The target is a YdhG-like domain-containing protein from Cytophagales, possibly a single domain of it.

Target sequence: MTVRTFIADQPSPQREIMTILRSWILDLGQHIQEKISAKIPYFYFYGPLCYLHAQRDGVDLGFTKGYELTDEEKLLESRGRKHVKTITFFSVTQLEEQEESLRHILNEAAILNEYRFRQQQKKKAK

Starting nanobody, numbered sequentially along the chain: DVQLQASGGGSVQAGGSLRLSCVASQNIFDDYVTGWYRQVPGSQRERVALIYRERTALAGSVEGRFTISRDNAKNSIYLQMNNLKPEDSAVYYCRAWNDGEYWGQGTQVTVSS

Backbone model:
Amino acid sequence: MTVRTFIADQPSPQREIMTILRSWILDLGQHIQEKISAKIPYFYFYGPLCYLHAQRDGVDLGFTKGYELTDEEKLLESRGRKHVKTITFFSVTQLEEQEESLRHILNEAAILNEYRFRQQQKKKAK
Amino acid sequence: DVQLQASGGGSVQAGGSLRLSCVASQNIFDDYVTGWYRQVPGSQRERVALIYRERTALAGSVEGRFTISRDNAKNSIYLQMNNLKPEDSAVYYCRAWNDGEYWGQGTQVTVSS
């Protein structure tokens, strides 16, 4: 099953929310990889970046290393987890109101993933 | 060691603009994450903007108002700050890191209402 097919099978409003989030995540660049893992869409950029998880009436966007993100507006919640942070969207309108902030959080997550990967490669090369 | 020299701070009225500069003593662009942090007395330094290779990220509180950029030929990074607000008043520090981390001395930004 592809991420695109998975999203198409979701009910509204989850389908529309996931469609938009997928578009914004893929806008980060051509090197973003997507797949279904643990029955939900995962996105990768130099390692795990984020995932989409359907809720009863909304969609979670989760960042696997959310603890590293600035998030001054406190949009992300740990929900008792040490590393992962999540925000839930219940409508397309709510999601679109957060677009600029989310795109910057996504870019920060991408920077930190690539940096960490490249530092690990330098340590192996020494 | 990388040495960083920050400049460009000053006093400005709300709604005004400032441009901060940070000059590095050597090339810092391909292997370093660079950025700007700010600190109000009694608080921790907070991340304002990052640039790494060709990607930038900004804190939510400054999105749409600030822009980070760099000039490889001048070994410099910049923070263009527009539509400044009193809550932007802080000492601004540039930072560069890879295996080690390096900080500039800081430059004061004061925004009057």

All structures and outcomes here are inferred from computational predictions, not measured.

## A59N

Ala59, in the binder's CDR2, only grazes the target's Glu72. What does A59N do?

The swap is predicted to be neutral, so the starting design remains the baseline, the best design so far. Asn59 hydrogen-bonds to Glu72, but a bond to a loop residue may be worth little more than the bonds to water it replaces.

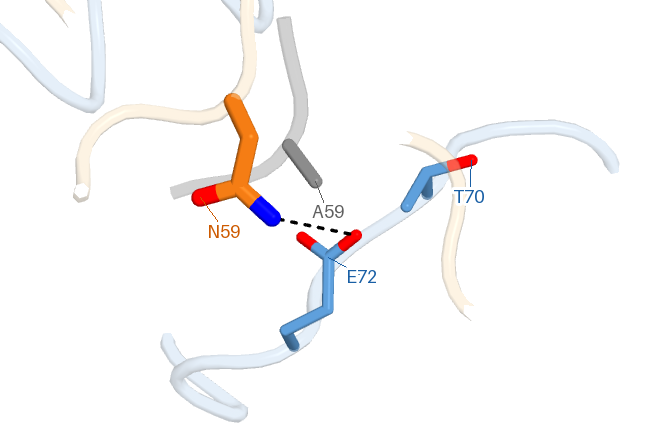
A59N beside the target's Thr70 and Glu72, with the old side chain gray, the new one orange and target residues blue. In every panel, a dashed line is a polar contact in that particular model; the text follows the consensus of the predictions, so the two can differ.

## L50F and D99N

The binder's Leu50, in CDR2, rests on the target's Ile111, while Asp99, in CDR3, skims the target's Tyr115, Gln119 and Lys123. How do L50F and D99N fare together?

The predicted effect is strongly negative. Phe50 touches Glu108 as well as Ile111, and Asn99 stays peripheral. The ring may be too bulky against the target's helix, or the lost negative charge may matter near Lys123.

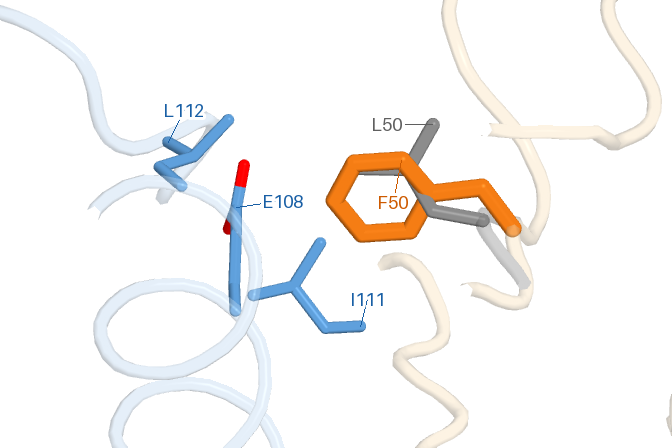
L50F with the target's Glu108, Ile111 and Leu112.

## R53Y and W97Y

Arg53 in CDR2 forms a salt bridge with the target's Glu114 and lies against the like-charged Arg118. Trp97 in CDR3 leans on the target's Tyr115. What follows from R53Y with W97Y?

The calculation shows no real preference, and the baseline stands. Tyr53 keeps the Arg118 contact, Tyr97 keeps Tyr115, and the binder's Asn98 gains hydrogen bonds to Gln119 and Lys122. Losing an attraction and a repulsion together at position 53 may roughly cancel.

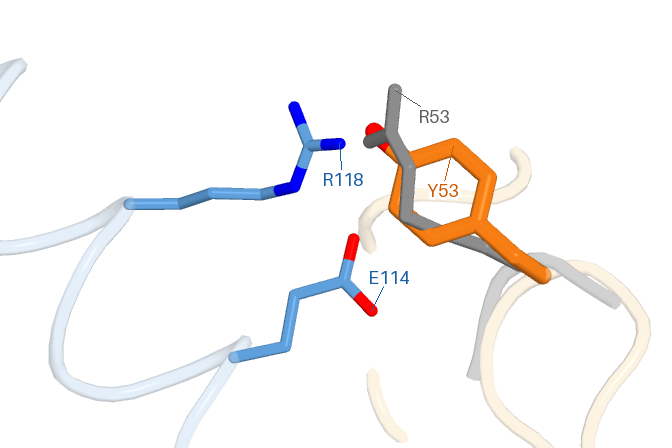
R53Y with the target's Glu114 and Arg118.

## R55Y

Arg55 in CDR2 lies across the target's Phe45, Asn107, Ala110 and Ile111, hydrogen-bonding to Asn107 and the backbone of Leu28. What happens with R55Y?

This variant is a far poorer predicted binder, and the model cannot place it reliably on the target. Arginine offers a flexible, greasy stem ending in hydrogen-bond donors, a combination that a rigid ring probably cannot imitate here.

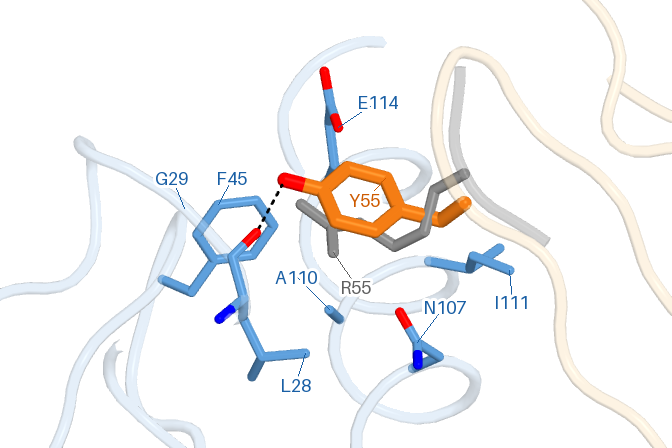
R55Y amid the target's Leu28, Phe45, Asn107, Ala110 and Ile111.

## R55I

How does R55I, an aliphatic swap, fare at the same site between the target's Leu28 backbone and Ile111?

It underperforms in silico, though less severely than tyrosine. Ile55 still meets Phe45, Ala110 and Ile111, but its side chain cannot hydrogen-bond, and the binder's Leu50 slips off Ile111. Hydrophobic contact seems to supply only part of what arginine provides.

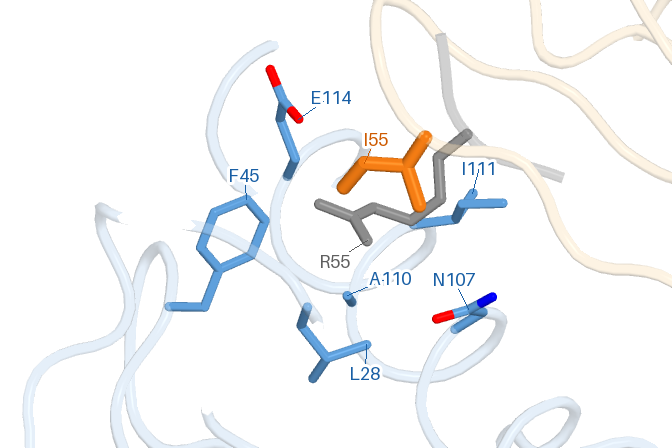
R55I amid the target's Leu28, Phe45, Asn107, Ala110 and Ile111.

## W97L

The binder's Trp97 sets a large ring system against the target's Tyr115. What is the effect of W97L?

The swap is predicted to be beneficial, and this variant becomes the baseline. Leu97 still contacts Tyr115, while the binder's Asn98 trades its backbone bond to Tyr115 for hydrogen bonds to Gln119 and Lys122. Leucine may let CDR3 settle more comfortably. The new bonds also appeared in the neutral R53Y and W97Y variant, so they are unlikely to be the whole explanation.

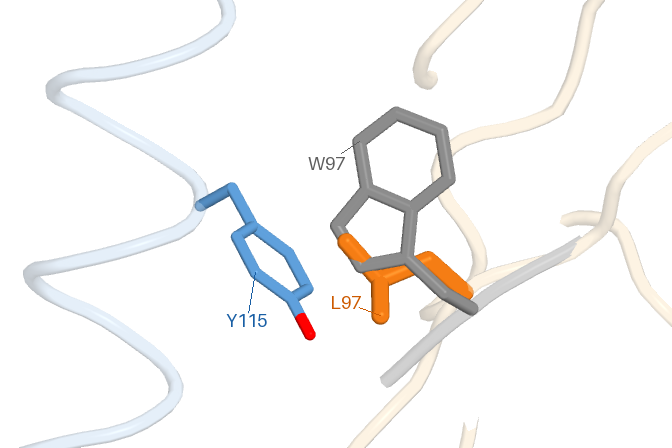
W97L beside the target's Tyr115.

## V33S and D99S

In this baseline, Val33 of CDR1 touches the target's Ile111 and Tyr115, and the backbone of the binder's Asp99 bonds to Tyr115. What do V33S and D99S do?

The calculation strongly disfavors the pair. Ser33 keeps Tyr115 but loses Ile111, Ser99 merely brushes Gln119, and the binder's Asn98 releases Lys122. A small polar residue probably covers the hydrophobic patch poorly, though the swap at 99 could also be responsible.

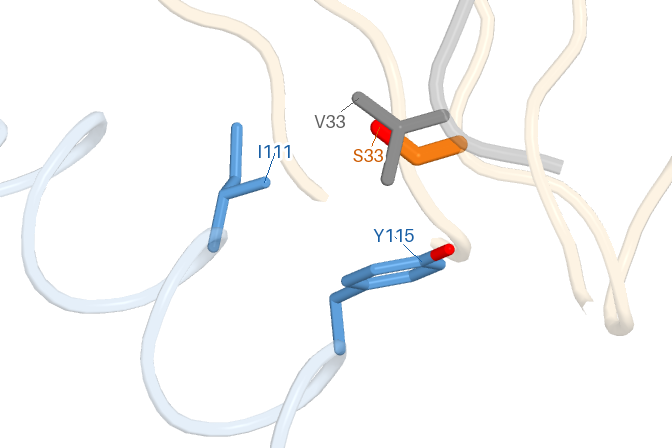
V33S with the target's Ile111 and Tyr115.

## Y52N and L58F

In CDR2, Tyr52 spreads over the target's Ile111, Glu114 and Tyr115. Leu58 lies against the target's His104 and bonds to it through the binder's backbone. How does Y52N with L58F compare?

It underperforms badly in silico. Phe58 preserves the His104 contacts, but Asn52 hardly reaches Ile111 or Glu114 and loses Tyr115. Removing the broad ring from this helix face is the likelier cause, although neither swap is tested alone.

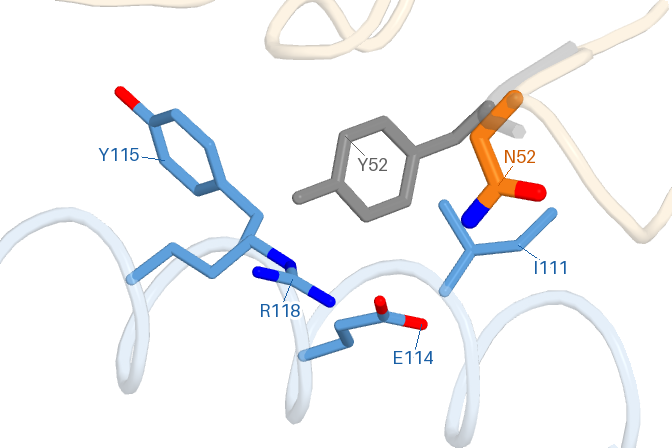
Y52N with the target's Ile111, Glu114, Tyr115 and Arg118.

## L58Y

Leu58 meets the target's His104 with both side chain and backbone. What does L58Y do alone?

The predicted effect is negligible, and the baseline is unchanged. Tyr58 makes the same contacts, and the binder's Arg55 regains a bond to Asn107 that the baseline lacks. A backbone bond needs no particular side chain, which may explain why a ring is tolerated.

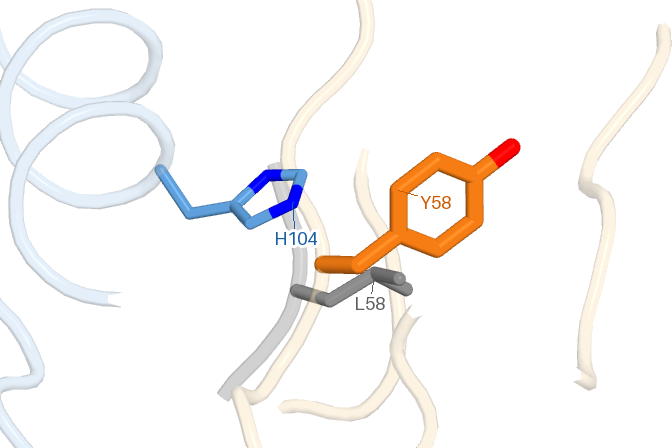
L58Y beside the target's His104.

## R53F and L58R

The binder's Arg53 pairs with the target's Glu114 beside Arg118, and Leu58 sits on the target's His104. What comes of R53F with L58R?

The result is a poorer predicted binder. Phe53 lies against Glu114 and Arg118 without a salt bridge, while Arg58 bonds to His104 through its side chain in place of its backbone. Since Tyr53 also gave up the bridge in a neutral variant, that loss alone may not explain the decline.

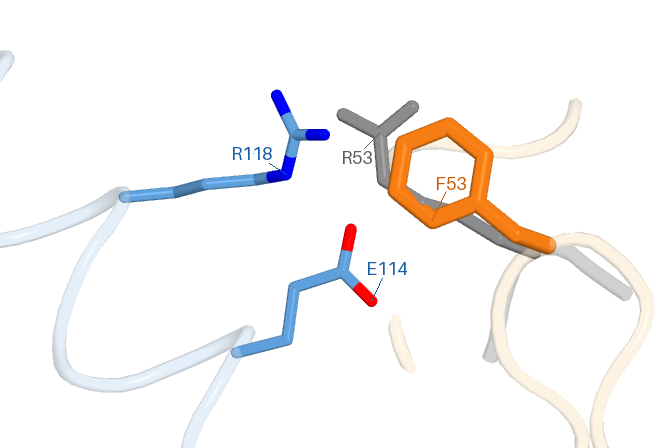
R53F with the target's Glu114 and Arg118.

## D31Q and R55Q

Asp31 in CDR1 forms a salt bridge with the target's Lys122. Arg55 bonds to the target's Leu28 backbone and covers Phe45, Ala110 and Ile111. What is expected of D31Q with R55Q?

The pair is predicted to be highly deleterious, and no dependable binding arrangement emerges. Uncharged glutamine cannot form the salt bridge, and it is shorter than arginine. The earlier results at 55 make that swap a suspect, but D31Q may contribute.

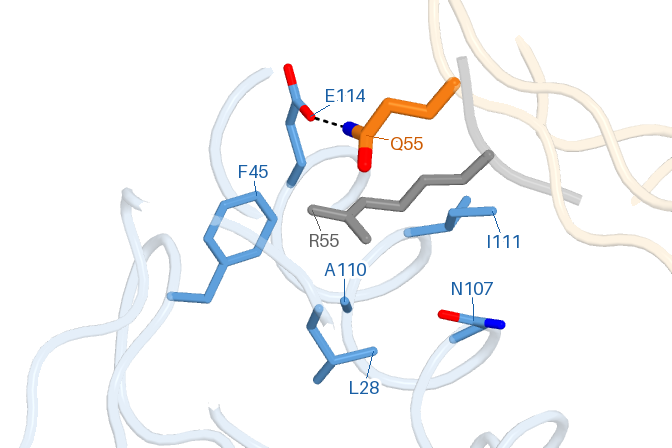
R55Q amid the target's Leu28, Phe45, Asn107, Ala110 and Ile111.

## L50Y and Y52W

The binder's Leu50 now only skirts the target's Glu108 and Ile111, while Tyr52 covers Ile111, Glu114 and Tyr115. How do L50Y and Y52W fare?

They are heavily disfavored by the calculation, which leaves the binder's placement uncertain. Enlarging neighboring side chains that both face Ile111 may overcrowd the helix surface, but without a trustworthy structure this is conjecture.

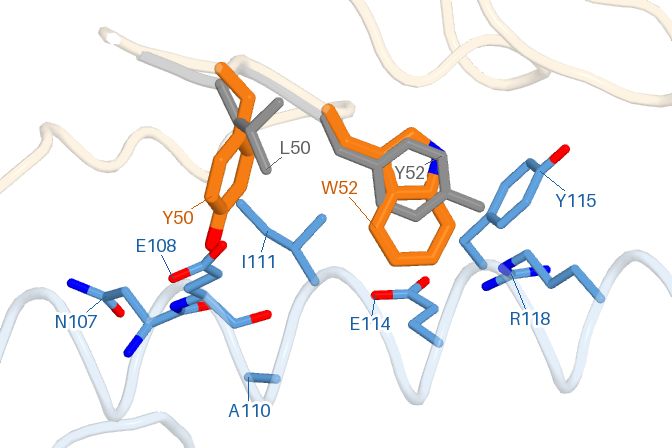
L50Y and Y52W, laid onto the earlier design's pose, near the target's Glu108, Ile111, Glu114 and Tyr115.

## L50I and A57S

Leu50 makes only glancing contact with the target's Glu108 and Ile111, and Ala57, also in CDR2, sits against the target's Asn107 and Glu108. What do L50I and A57S bring?

The predicted effect is positive, and both swaps enter the baseline. Ile50 settles onto Ile111. Ser57 keeps alanine's contacts and adds a hydrogen bond to the backbone of the target's His104. Both plausibly refine the fit with little added bulk, though their shares cannot be separated.

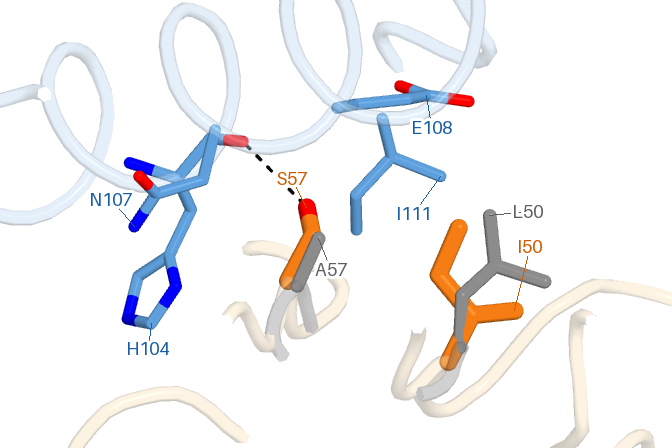
L50I and A57S with the target's His104, Asn107, Glu108 and Ile111.

## L58Y and A59N

The binder's Leu58 still lies on the target's His104, and Ala59 scarcely reaches the target's Glu72. Each swap was neutral on an earlier baseline, so what do L58Y and A59N do together here?

The variant outperforms in silico and becomes the baseline. Tyr58 holds His104, and Asn59 rests against Glu72. In the binder's framework, Arg47 exchanges its hydrogen bond to Thr70 for a salt bridge with Glu72, and Glu63 bonds to His104. The gain may come from these indirect adjustments, and could depend on the pairing or on the swaps already adopted.

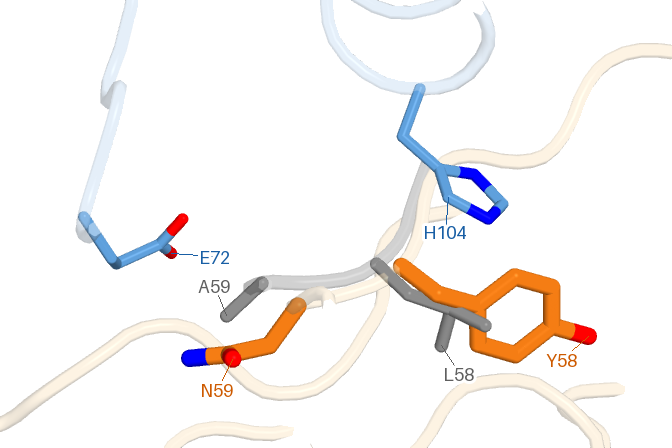
L58Y and A59N with the target's Glu72 and His104.

## R55K and L97Y

The binder's Arg55 spans the target's Phe45, Ala110 and Ile111 to reach the Leu28 backbone, and Leu97 touches the target's Tyr115. What is the outcome of R55K with L97Y?

This is a much poorer predicted binder. Lys55 and Tyr97 keep the same partners, so the contacts do not explain the drop. Lysine may substitute imperfectly for arginine's flat, multi-donor tip, or a ring at 97 may undo leucine's advantage.

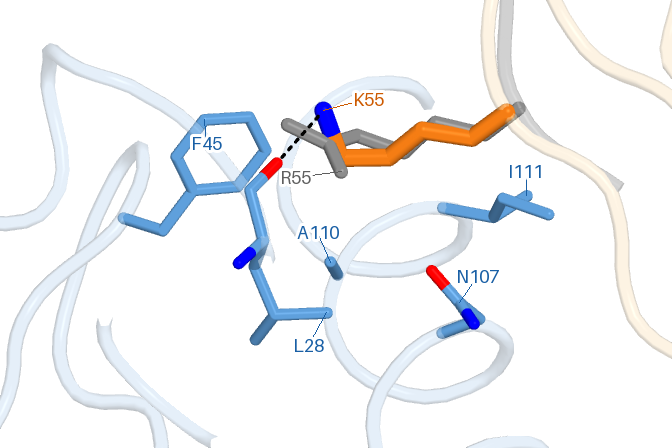
R55K with the target's Leu28, Phe45, Asn107, Ala110 and Ile111.

## N59D and L97Y

The binder's Asn59 lies against the target's Glu72, and Leu97 against its Tyr115. How does N59D fare alongside L97Y?

The predicted effect is sharply negative. Asp59 puts a negative charge by Glu72, the binder's Glu46 also ends up nearby, and Arg47 loses its salt bridge to that residue. Repulsion is a plausible cause. However, Tyr97, which still touches Tyr115, is shared with the previous variant and could contribute to both declines.

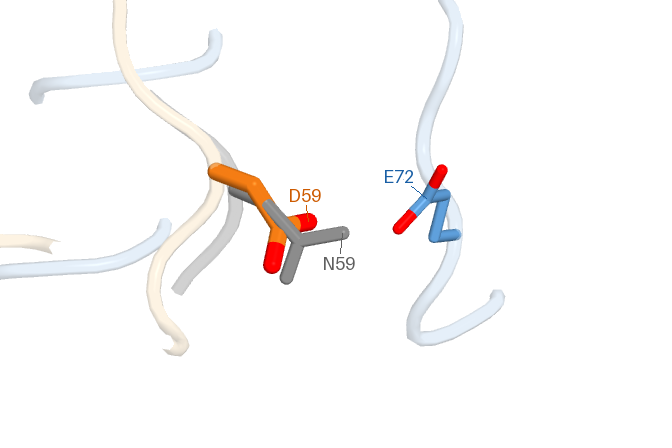
N59D beside the target's Glu72.

## I50W and Y58H

The binder's Ile50 contacts the target's Ile111, and Tyr58 holds the target's His104. What happens with I50W and Y58H?

The variant underperforms by a wide margin in silico. His58 retains the His104 contacts, and Trp50 extends over Glu108, Ile111 and Leu112. Every variant with a ring at 50 has fared badly, suggesting crowding despite the wider contact, although each also carries a second swap.

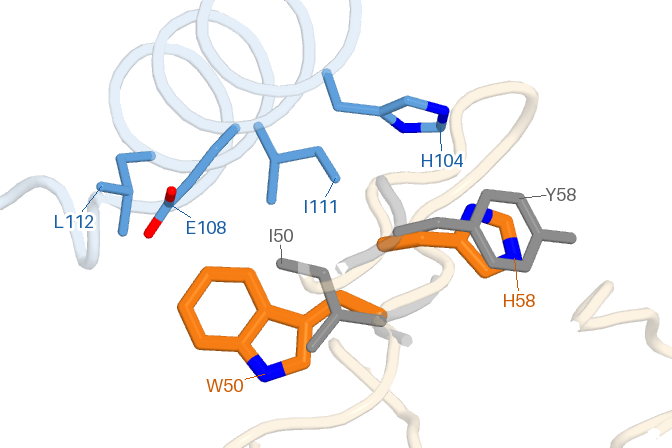
I50W and Y58H with the target's His104, Glu108, Ile111 and Leu112.

## L97S

The binder's Leu97 presses on the target's Tyr115. What does L97S do?

The swap is predicted to be deleterious, so the baseline stays. Ser97 hardly touches Tyr115, and the backbone bond to that residue shifts from the binder's Asp99 to Asn98. Since leucine also beats tryptophan, the position seems to suit a medium-sized hydrophobic side chain.

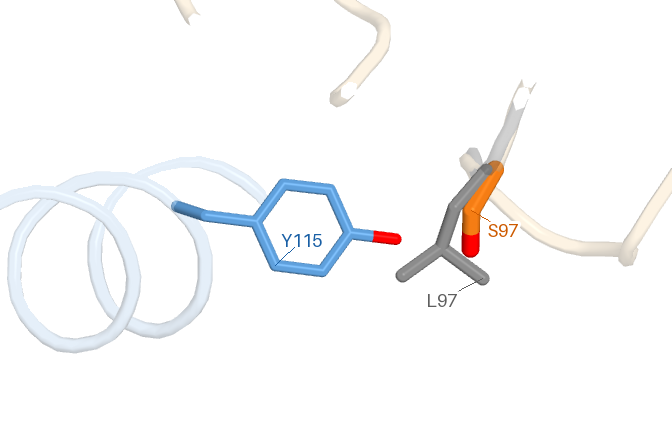
L97S beside the target's Tyr115.

## The resulting design

The best design carries L50I, A57S, L58Y, A59N and W97L. It is a far better predicted binder than the start, with a confidently modelled interface.

Its sequence is: DVQLQASGGGSVQAGGSLRLSCVASQNIFDDYVTGWYRQVPGSQRERVAIIYRERTSYNGSVEGRFTISRDNAKNSIYLQMNNLKPEDSAVYYCRALNDGEYWGQGTQVTVSS

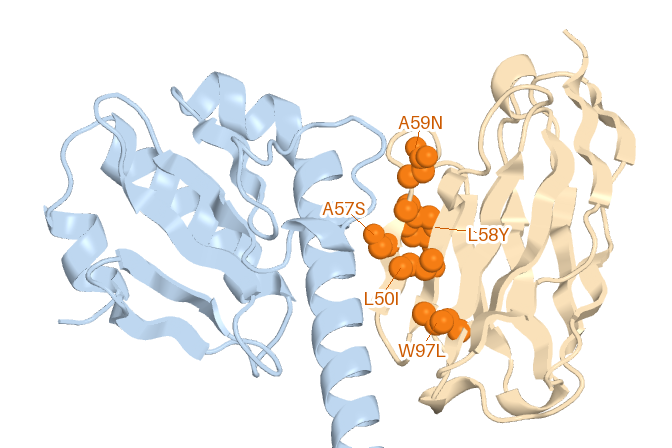
The final complex, with the target pale blue, the binder pale orange and side chains that differ from the start as orange spheres.

## What the target wants

The predictions favor close-fitting hydrophobic cover for the target's helical Ile111 and Tyr115, supplied by the binder's Val33, Ile50, Tyr52 and Leu97. They favor keeping Arg55, which crosses the target's Phe45, Ala110 and Ile111 to bond with the Leu28 backbone. Every variant that replaces it does worse.

Around this core, the calculations favor a small hydrogen-bonding residue at binder position 57 and Tyr58 against the target's His104, together with uncharged Asn59 beside its Glu72. The best design also pairs the binder's Asp31 with Lys122, Arg47 with Glu72 and Glu108, and Arg53 with Glu114, though that last bridge appears less essential.

The predictions disfavor serine or tryptophan at binder position 97 relative to leucine. On the weaker evidence of paired swaps, they also argue against rings at 50, tyrosine in place of Leu97, small polar residues at 33 or 52, removing Asp99, and a negative charge at 59 facing the target's Glu72.